# Mutation Walk-Through: An Antibody Fv Against a Micromonospora DUF2795 Domain-Containing Protein

The target was a DUF2795 domain-containing protein from Micromonospora, possibly one domain of it: MATLVRQATPTSAHPPPTRAEKTLMTVTRTELAVHVEAAFTTGPATRDRILAHAAGSHARPEIIAVLQALPDKPYPTIRNLWYELGHVPIGS

The starting binder was an antibody Fv, with each chain numbered sequentially from its first residue: VH: EVKLEESGGGLVQPGGSMKLSCATSGFNFNEYSMDWVRQSPEKGLEWVAEIQPQYTSAATYYAESVKGRFTISRDDSKRRVYLQMNTLRAEDTGIYYCTGTTAGEKMESYWGQGTLVTVSA VL: DVVMTQTPLSLPVSLGNQASISCRSSQSLLTSSGDYLLHWYLQKPGQSPKLLIYKASNRYSGVPDRFSGSGSGTDFTLKISRVEAEDLGVYFCSQNFDLPPTFGSGTKLEIK

In silico complex, binder last:
């Protein structure tokens, strides 16, 4: 079968990550918000300002990587962040 | 079954105050942005205010026409949204809808039936 | 503010015929993830607006497949392939790309 493989079956026969590994790797909007919400308290935030707040709150590398991938433009509100990151799950 | 039910509308004189309430059930309220949208014959559908989910510090945003006069709030424990309206004007007359949405690959969108606000001397 | 211009404002149609409604935005509604934040609502008489199409082309849950959305950039179209009596009402396009979210003035679909 040279076609689609199910998500639970790795494409290279790698075992799926454990629950603990998935939690460490998975970025959620809840975790992102903890790190970046302060960037918006005085109004719009640039990507650099968002990154500075995340770095200052000691965000793990996976969070920084998601934020570094954002378009380099002002974000009027945190909702604008979520529309760019619509694929990121909300989390608990 | 999802329900959104607005209440608190009615007749009020210019300069008066009124508080709208929206009772919700049947969805994961804490994940939703909640908005008030009003409708009048003169202006059609007009966004009024938004309150973000608690996981984003419940940030609030307002239409320029209501900024400083209206306050949106949410109570996640009661699954309710409120709109405190002060210094009401004739142009605030309309049907006020409570709406909820999520920002994701699939958009969820719920609207209440609306509550009528009439601002008239 | 992003201006949403709908045409026509009134659309009389015979049952079973196709209807086509246009919406133009004053700026691009494209996100970097490739979504257009342009949505279509139907307000039936005496009811609140209900979502039909989200992100330009995606049918909302429970919406019949005779409804389709298309478009890109600033020009968007809602098409109803075979109009039924239950489709009558006012159709609105909206954007939530930028603050404030804005709506078109509506297109009233009515029996010819």
């Amino acid at each position: 079968m040279a076609t689609l493989v199910r998500q639970a079956t790795p494409t290279s026969a790698h075992p799926p990550p454990t629950r603990a590994e998935k939690t460490l790797m998975t970025v959620t909007r809840t975790e992102l918000a903890v790190h970046v919400e302060a960037a918006f308290t005085t109004g719009p935030a640039t990507r650099d300002r968002i990154l500075a707040h995340a770095a200052g709150s000691h965000a793990r590398p996976e969070i920084i990587a998601v934020l570094q991938a954002l378009p380099d433009k002002p974000y009027p509100t945190i909702r604008n962040l979520w529309y760019e990151l619509g694929h990121v799950p909300i989390g608990s | 079954e999802v329900k959104l039910e607005e209440s608190g509308g009615g007749l009020v004189q210019p300069g008066g105050s009124m508080k709208l309430s929206c009772a919700t059930s049947g969805f994961n309220f804490n994940e939703y942005s909640m908005d008030w949208v009003r409708q009048s014959p003169e202006k059609g559908l007009e966004w009024v205010a938004e309150i973000q989910p608690q996981y984003t510090s419940a940030a609030t945003y307002y239409a320029e026409s209501v900024k400083g006069r209206f306050t949106i709030s949410r109570d996640d424990s009661k699954r309710r949204v409120y709109l405190q309206m002060n210094t009401l004007r004739a142009e605030d007359t309309g049907i006020y809808y409570c709406t909820g949405t999520t920002a994701g690959e699939k958009m969820e969108s719920y609207w209440g039936q609306g509550t009528l606000v009439t601002v008239s001397a | 503010d992003v201006v949403m211009t709908q045409t026509p404002l009134s659309l009389p149609v015979s049952l079973g015929n196709q209807a086509s409604i246009s919406c133009r935005s004053s700026q691009s509604l494209l996100t970097s993830s490739g979504d257009y934040l342009l949505h279509w609502y139907l307000q039936k008489p005496g009811q609140s607006p209900k979502l039909l199409i989200y992100k330009a082309s995606n049918r909302y849950s429970g919406v019949p497949d005779r409804f389709s959305g298309s478009g890109s950039g600033t020009d968007f179209t809602l098409k109803i392939s075979r109009v039924e009596a239950e489709d009558l009402g006012v159709y609105f396009c909206s954007q939530n790309f930028d603050l404030p979210p804005t709506f078109g003035s509506g297109t009233k679909l009515e029996i010819k």

Every structure and every change in binding described here was computed by a model that scores predicted interfaces; nothing was measured.

## Trial 1: L:Leu37 to Met and L:Asp98 to Phe

Our model estimated that L:Leu37 to Met together with L:Asp98 to Phe did not appreciably change binding. The first mutation, in CDR-L1, swapped one flexible hydrophobic side chain for another. The second, in CDR-L3, replaced a negative charge with an aromatic ring. The starting binder had no reliably predicted placement on the target, and neither did this variant, so no contacts could explain the result. The parent sequence stayed as it was.

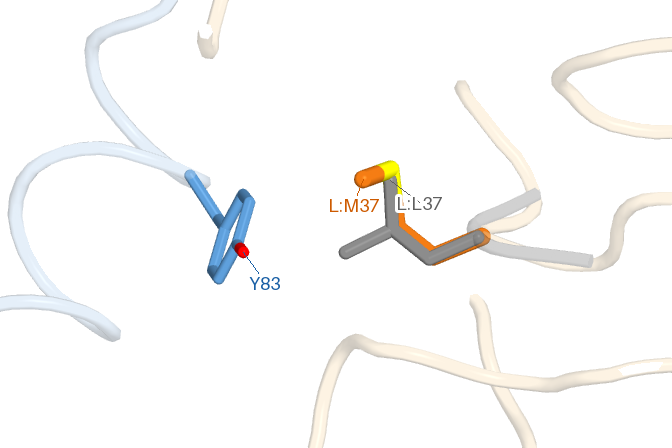
L:Leu37 to Met beside target Tyr83, with the old side chain in gray, the new one in orange and the target residue in blue. Only one of the repeated predictions is pictured each time, with dashes for its possible hydrogen bonds; the description keeps to bonds found in a majority of the models.

## Trial 2: H:Ala103 to Ile and L:Leu37 to Arg

When introduced into this binder, H:Ala103 to Ile plus L:Leu37 to Arg was predicted to have almost no effect on binding to the target. Ile103 added hydrophobic bulk to CDR-H3, while Arg37 put a positive charge in CDR-L1 where a hydrophobic side chain had been. The model still could not place the binder with confidence, so the contacts were silent about either residue. Neither mutation was carried forward.

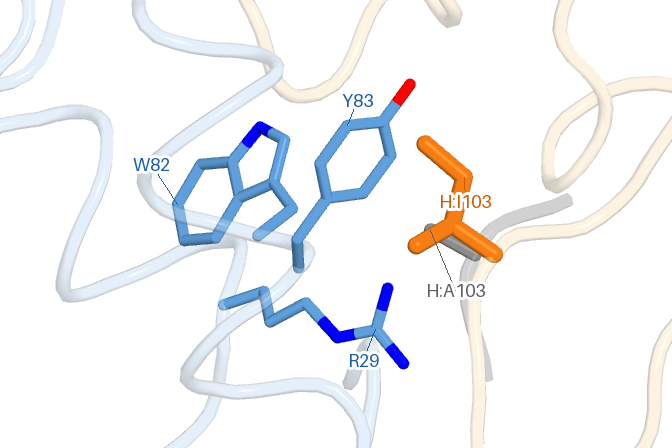
H:Ala103 to Ile, drawn with target residues Arg29, Trp82 and Tyr83.

## Trial 3: L:Ser32 to Arg

If the binder took on L:Ser32 to Arg, its engagement with the target would likely be impaired. This single mutation exchanged a small polar side chain in CDR-L1 for a long, positively charged one. With no dependable pose before or after, the reason could not be read from contacts. Ser32 was kept in the parent sequence.

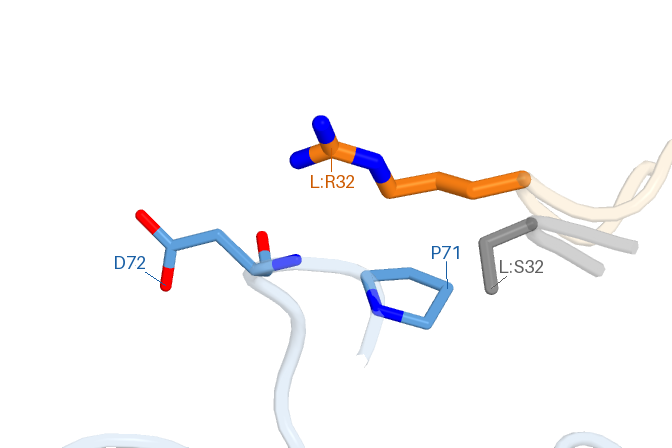
L:Ser32 to Arg near target Pro71 and Asp72, with the old binder laid onto the new pose.

## Trial 4: H:Tyr55 to Lys and H:Ala103 to Met

The short version for H:Tyr55 to Lys with H:Ala103 to Met: likely much better binding. The binder now had a usable predicted pose. In CDR-H2, the Lys55 side chain hydrogen-bonded to the backbone of target Gly91, in a loop. In CDR-H3, Met103 packed against target Tyr83, and its backbone hydrogen-bonded to target Arg29. A plausible reading is that a polar, charged tip suited the exposed loop backbone while a hydrophobic side chain suited the tyrosine. The two mutations arrived together, so their shares could not be separated. Both entered the parent sequence.

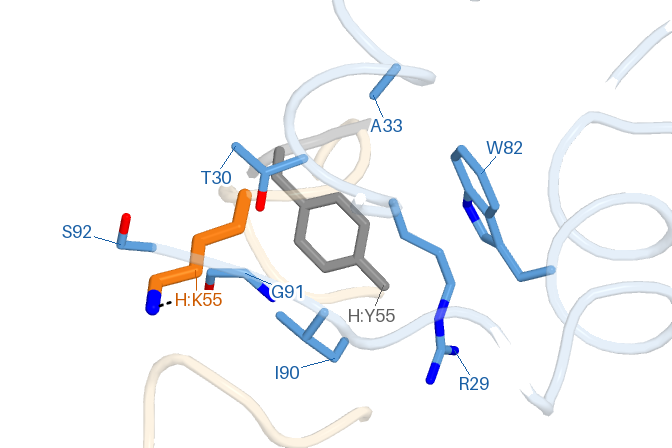
H:Tyr55 to Lys, with target residues Arg29, Thr30, Ala33, Trp82, Ile90, Gly91 and Ser92.

## Trial 5: H:Gly104 to Ser

Our model estimated that H:Gly104 to Ser left binding about the same. Residue 104 sits in CDR-H3, where both Gly and Ser made only marginal contact with target Arg29 and Gly86. Elsewhere, H:Lys55 gained packing on target Ser92 and H:Glu105 gained packing on target His87, but neither brought a predicted benefit. The serine hydroxyl probably found little to work with here. Gly104 remained.

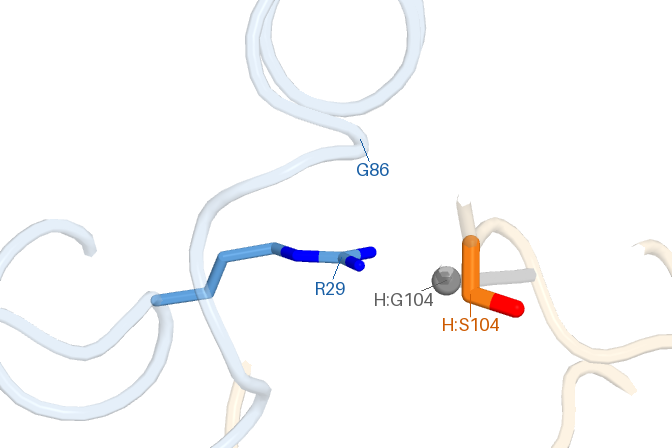
H:Gly104 to Ser, facing target Arg29 and Gly86.

## Trial 6: H:Glu50 to Arg and L:Ser33 to Gly

When introduced into this binder, H:Glu50 to Arg with L:Ser33 to Gly was predicted to impair binding to the target severely. In the parent sequence, Glu50 in CDR-H2 packed on target Arg79 and formed a salt bridge with it. L:Ser33, in CDR-L1, only grazed target Glu84 and His87. The variant had no reliable pose. Arg50 would have set positive charge against positive charge, a likely contributor, although the paired design left the blame unassigned. Both mutations were dropped.

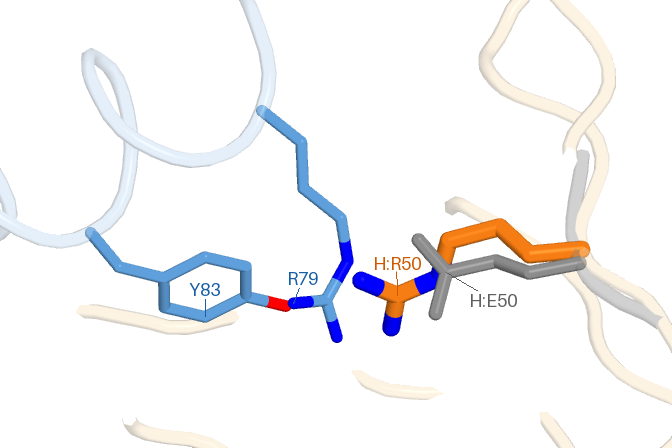
H:Glu50 to Arg by target Arg79 and Tyr83, with the variant laid onto the earlier design's pose.

## Trial 7: L:Leu37 to Lys and L:Phe97 to Gln

If the binder took on L:Leu37 to Lys and L:Phe97 to Gln, its engagement with the target would likely be badly impaired. Before the change, Leu37 in CDR-L1 packed on target Tyr83. Phe97 in CDR-L3 packed on target Tyr83 and Glu84, and its backbone hydrogen-bonded to target Arg79. Afterward the model lost confidence in the pose. Replacing two hydrophobic side chains with polar ones probably weakened the packing around Tyr83, though the trial could not say which loss mattered more. The parent sequence kept Leu37 and Phe97.

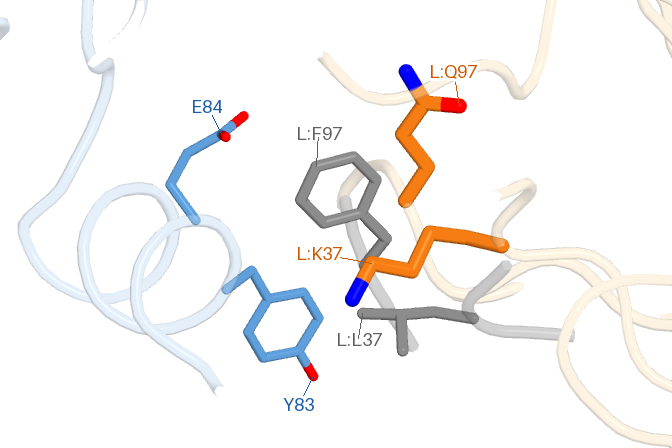
L:Leu37 to Lys and L:Phe97 to Gln, alongside target Tyr83 and Glu84.

## Trial 8: H:Glu50 to Trp and L:Leu99 to Tyr

The short version for H:Glu50 to Trp plus L:Leu99 to Tyr: likely far worse binding. Both original residues met target Arg79, which lies in a helix: Glu50 through packing and a salt bridge, and Leu99, in CDR-L3, through packing. The variant could not be placed confidently. Trp50 carried no negative charge to pair with the arginine, which may have contributed, but Tyr99 changed at the same time. Neither residue was adopted.

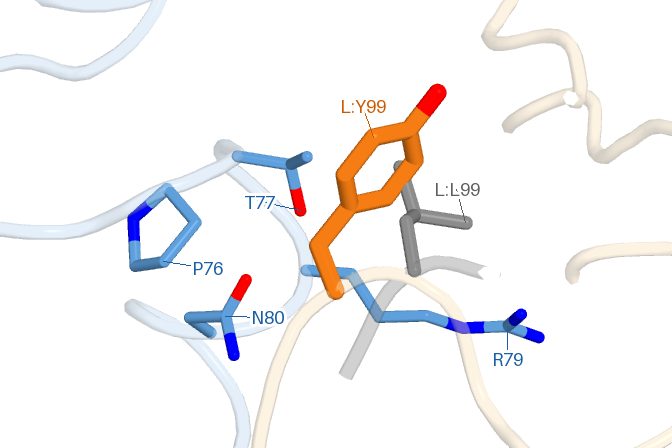
L:Leu99 to Tyr, with target residues Pro76, Thr77, Arg79 and Asn80.

## Trial 9: L:Ser32 to Leu and L:Leu37 to Phe

Our model estimated that L:Ser32 to Leu with L:Leu37 to Phe did not meaningfully change binding. Ser32 had packed on target Pro71 and hydrogen-bonded to target Glu84 through both its side chain and its backbone. Leu32 kept the Pro71 packing but lost those hydrogen bonds. Phe37 still packed on target Tyr83, and H:Lys55 gained packing on target Ile90. One reading is that retained hydrophobic contact offset the lost polar ones. The parent sequence was unchanged.

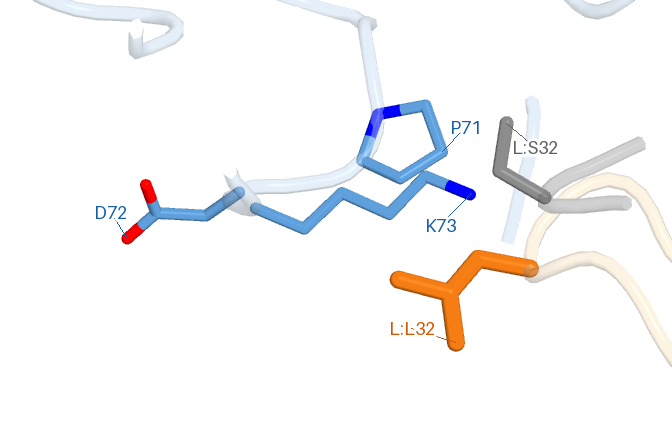
L:Ser32 to Leu near target Pro71, Asp72 and Lys73, with the old binder laid onto the new pose.

## Trial 10: H:Thr56 to Ile

When introduced into this binder, H:Thr56 to Ile was predicted to improve binding to the target. Residue 56 in CDR-H2 packed on target Arg29, Trp82 and Ile90 both before and after. The backbone hydrogen bond from Thr56 to Trp82 was not seen with Ile56, while H:Lys55 gained packing on Ile90. Ile is larger and more hydrophobic than Thr, so it probably suited the surface offered by Trp82 and Ile90. As a lone mutation, this one could take the credit. Ile56 joined the parent sequence.

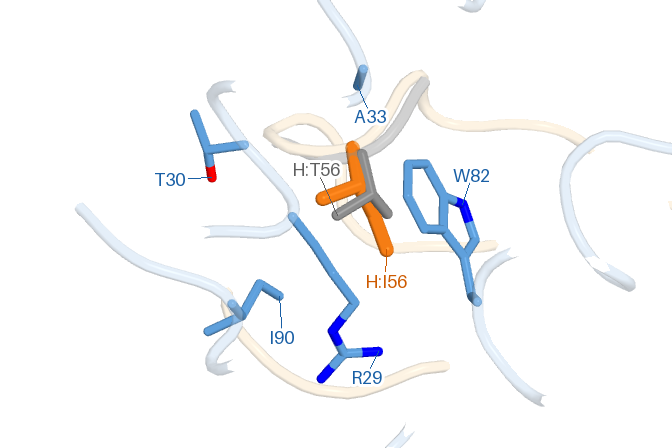
H:Thr56 to Ile among target residues Arg29, Thr30, Ala33, Trp82 and Ile90.

## Trial 11: H:Gln52 to Glu and H:Ala58 to Glu

If the binder took on H:Gln52 to Glu and H:Ala58 to Glu, its engagement with the target would likely be impaired. Both positions lie in CDR-H2. Gln52 had made slight contact with target Arg79, Trp82 and Tyr83; Glu52 gained a hydrogen bond to Trp82. Residue 58 had no steady target contact in either version. H:Pro53, however, lost its packing on target Ile90, which may have outweighed the new bond. Neither glutamate was kept.

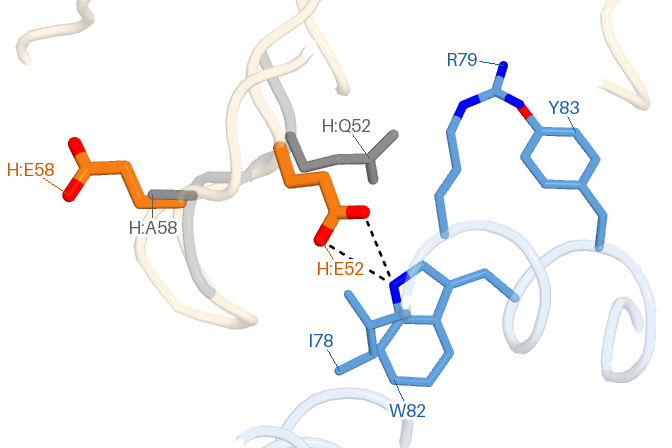
H:Gln52 to Glu and H:Ala58 to Glu, with target residues Ile78, Arg79, Trp82 and Tyr83.

## Trial 12: H:Glu50 to Gln and L:Pro101 to Arg

The short version for H:Glu50 to Gln with L:Pro101 to Arg: likely far worse binding. Gln50 is close to Glu50 in size but has no charge, so it could not preserve the salt bridge to target Arg79. L:Pro101, in CDR-L3, had only lightly touched that same arginine. The predicted pose again became unreliable. Loss of the negative charge was a reasonable suspect, but Arg101 also brought a new positive charge, so the cause stayed open. The parent sequence held.

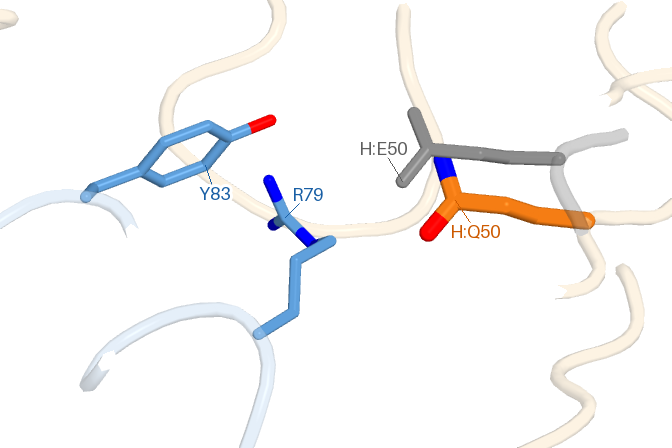
H:Glu50 to Gln, drawn with target Arg79 and Tyr83.

## Trial 13: H:Lys55 to Arg and L:Leu37 to Pro

Our model estimated that H:Lys55 to Arg plus L:Leu37 to Pro diminished binding. Arg55 kept the side-chain hydrogen bond to the backbone of target Gly91, but exchanged packing on Ile90 for packing on Ser92. Pro37 touched target Tyr83 only weakly, where Leu37 had packed on it. Contacts from L:Ser32 and L:Phe97 to target Glu84 also disappeared. The smaller proline probably filled less of the space beside Tyr83, though Arg55 could have contributed. Lys55 and Leu37 stayed.

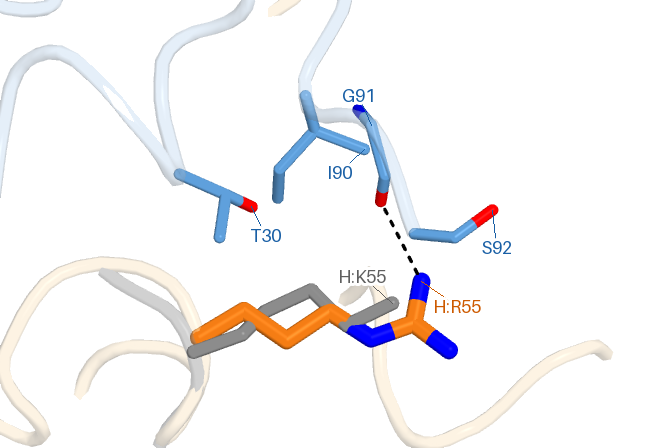
H:Lys55 to Arg, with target residues Thr30, Ile90, Gly91 and Ser92.

## Trial 14: H:Glu31 to Asp and H:Lys106 to Phe

When introduced into this binder, H:Glu31 to Asp with H:Lys106 to Phe was predicted to improve binding to the target. In CDR-H1, Asp31 packed on target Ile90 just as Glu31 had. In CDR-H3, residue 106 had no steady target contact before or after. New contacts appeared elsewhere: H:Ser57 packed on target Ile78, the H:Gly104 backbone bonded to that of target Gly86, and L:Asp35 packed on target His87. The direct contacts did not explain the gain, and the pair could not be split. Both mutations were carried forward.

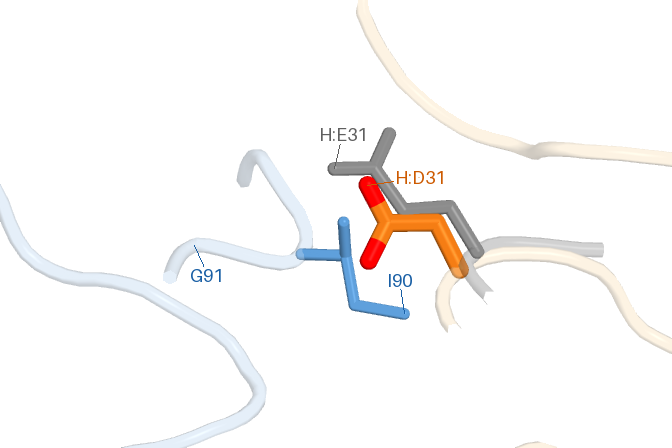
H:Glu31 to Asp beside target Ile90 and Gly91.

## Trial 15: H:Ala58 to Glu and L:Leu99 to Tyr

If the binder took on H:Ala58 to Glu and L:Leu99 to Tyr, its engagement with the target would likely be severely impaired. Ala58 had no steady target contact, whereas Leu99 packed on target Arg79. The variant lost its dependable pose. Tyr99 was bulkier and more polar than Leu, and may have fitted poorly beside the arginine, but this trial alone could not isolate it. Ala58 and Leu99 were retained.

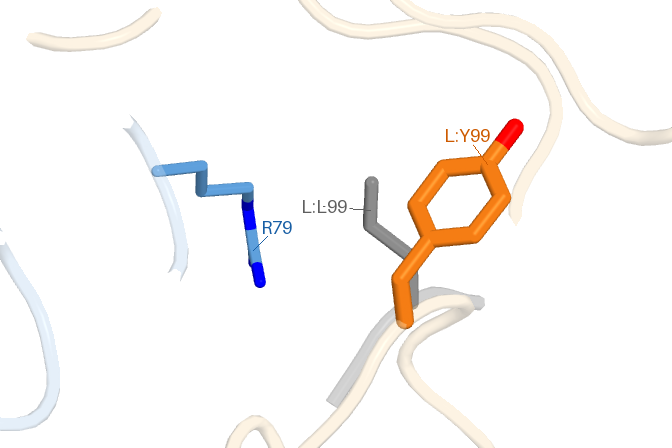
L:Leu99 to Tyr at target Arg79, with the variant laid onto the earlier design's pose.

## Trial 16: L:Ser33 to Ile

The short version for L:Ser33 to Ile: likely little or no change. Both side chains packed on target His87 from CDR-L1. With Ile33, L:Asp35 lost its hydrogen bond and packing to His87, and the backbone bond between H:Gly104 and target Gly86 vanished. Extra hydrophobic surface may have compensated, but the contacts did not settle the matter. Ser33 remained in the parent sequence.

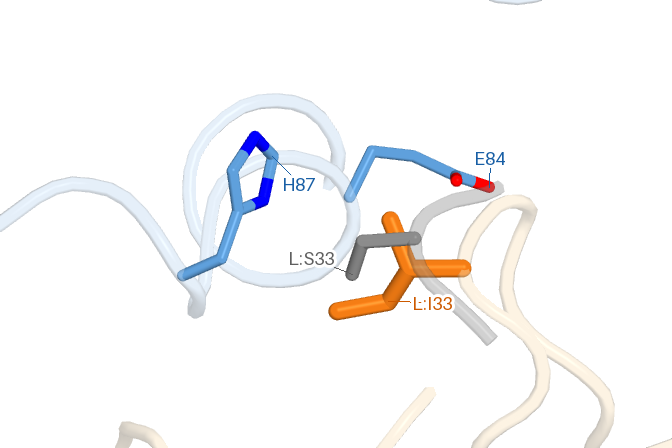
L:Ser33 to Ile, with target Glu84 and His87.

## Trial 17: H:Ala58 to Glu and L:Ser32 to Gly

Our model estimated that H:Ala58 to Glu with L:Ser32 to Gly left binding roughly unchanged. Glu58 again found no steady target contact. Gly32 kept the backbone hydrogen bond to target Glu84 but lost the side-chain bond and the packing on target Pro71. Those side-chain contacts probably contributed little. The parent sequence was not altered.

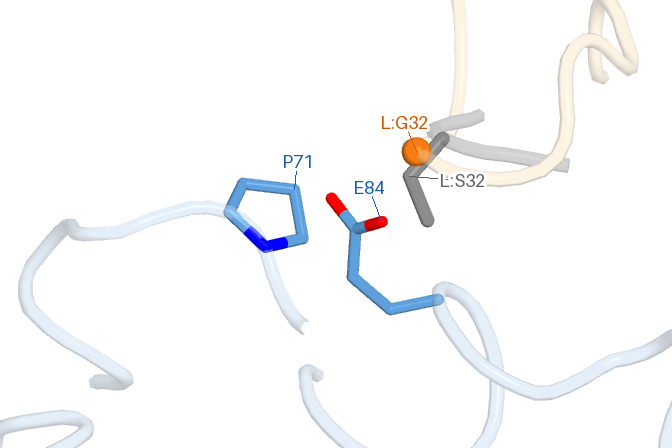
L:Ser32 to Gly, shown with target Pro71 and Glu84.

## The Resulting Design

The best design was the parent sequence set in trial 14, carrying H:Glu31 to Asp, H:Tyr55 to Lys, H:Thr56 to Ile, H:Ala103 to Met and H:Lys106 to Phe. It was predicted to bind far better than the starting binder, with moderate confidence in the modelled interface.

Final binder: VH: EVKLEESGGGLVQPGGSMKLSCATSGFNFNDYSMDWVRQSPEKGLEWVAEIQPQKISAATYYAESVKGRFTISRDDSKRRVYLQMNTLRAEDTGIYYCTGTTMGEFMESYWGQGTLVTVSA VL: DVVMTQTPLSLPVSLGNQASISCRSSQSLLTSSGDYLLHWYLQKPGQSPKLLIYKASNRYSGVPDRFSGSGSGTDFTLKISRVEAEDLGVYFCSQNFDLPPTFGSGTKLEIK

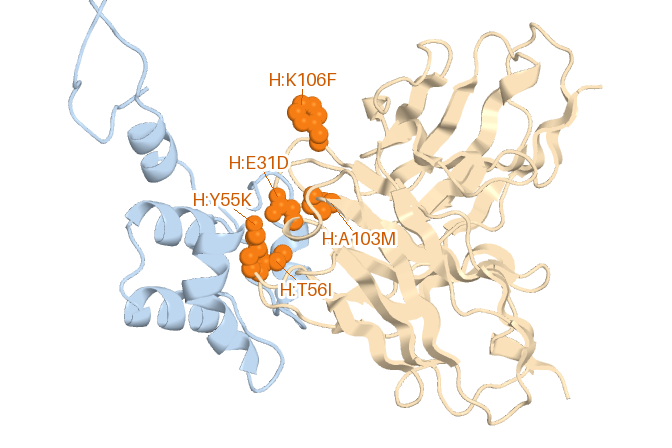
The whole final complex, with the target in pale blue, the binder in pale orange and the side chains that differ from the start as orange spheres.

## What This Target Wanted from a Binder

The predictions favored an acidic side chain at H:50, facing target Arg79. Arg, Trp and Gln there all accompanied large predicted losses, although each came with a light-chain mutation. L:99 favored Leu against the same arginine: Tyr fared badly twice, and because Glu58 was tolerated in another pairing, suspicion fell on Tyr.

Around target Trp82 and Ile90, H:56 favored a hydrophobic side chain, the best-isolated gain. Lys at H:55 reached the Gly91 backbone, and Met at H:103 packed on Tyr83, but their benefit was shown only jointly. Asp31 and Phe106 likewise earned their places as a pair.

Near Tyr83, the predictions favored hydrophobic side chains at L:37 and L:97; polar replacements or a proline at L:37 were best avoided, with the caveat that those trials combined mutations. L:32 and L:33 were more forgiving: Leu or Gly at 32 and Ile at 33 changed little, though Arg at 32 looked unfavorable in the starting binder.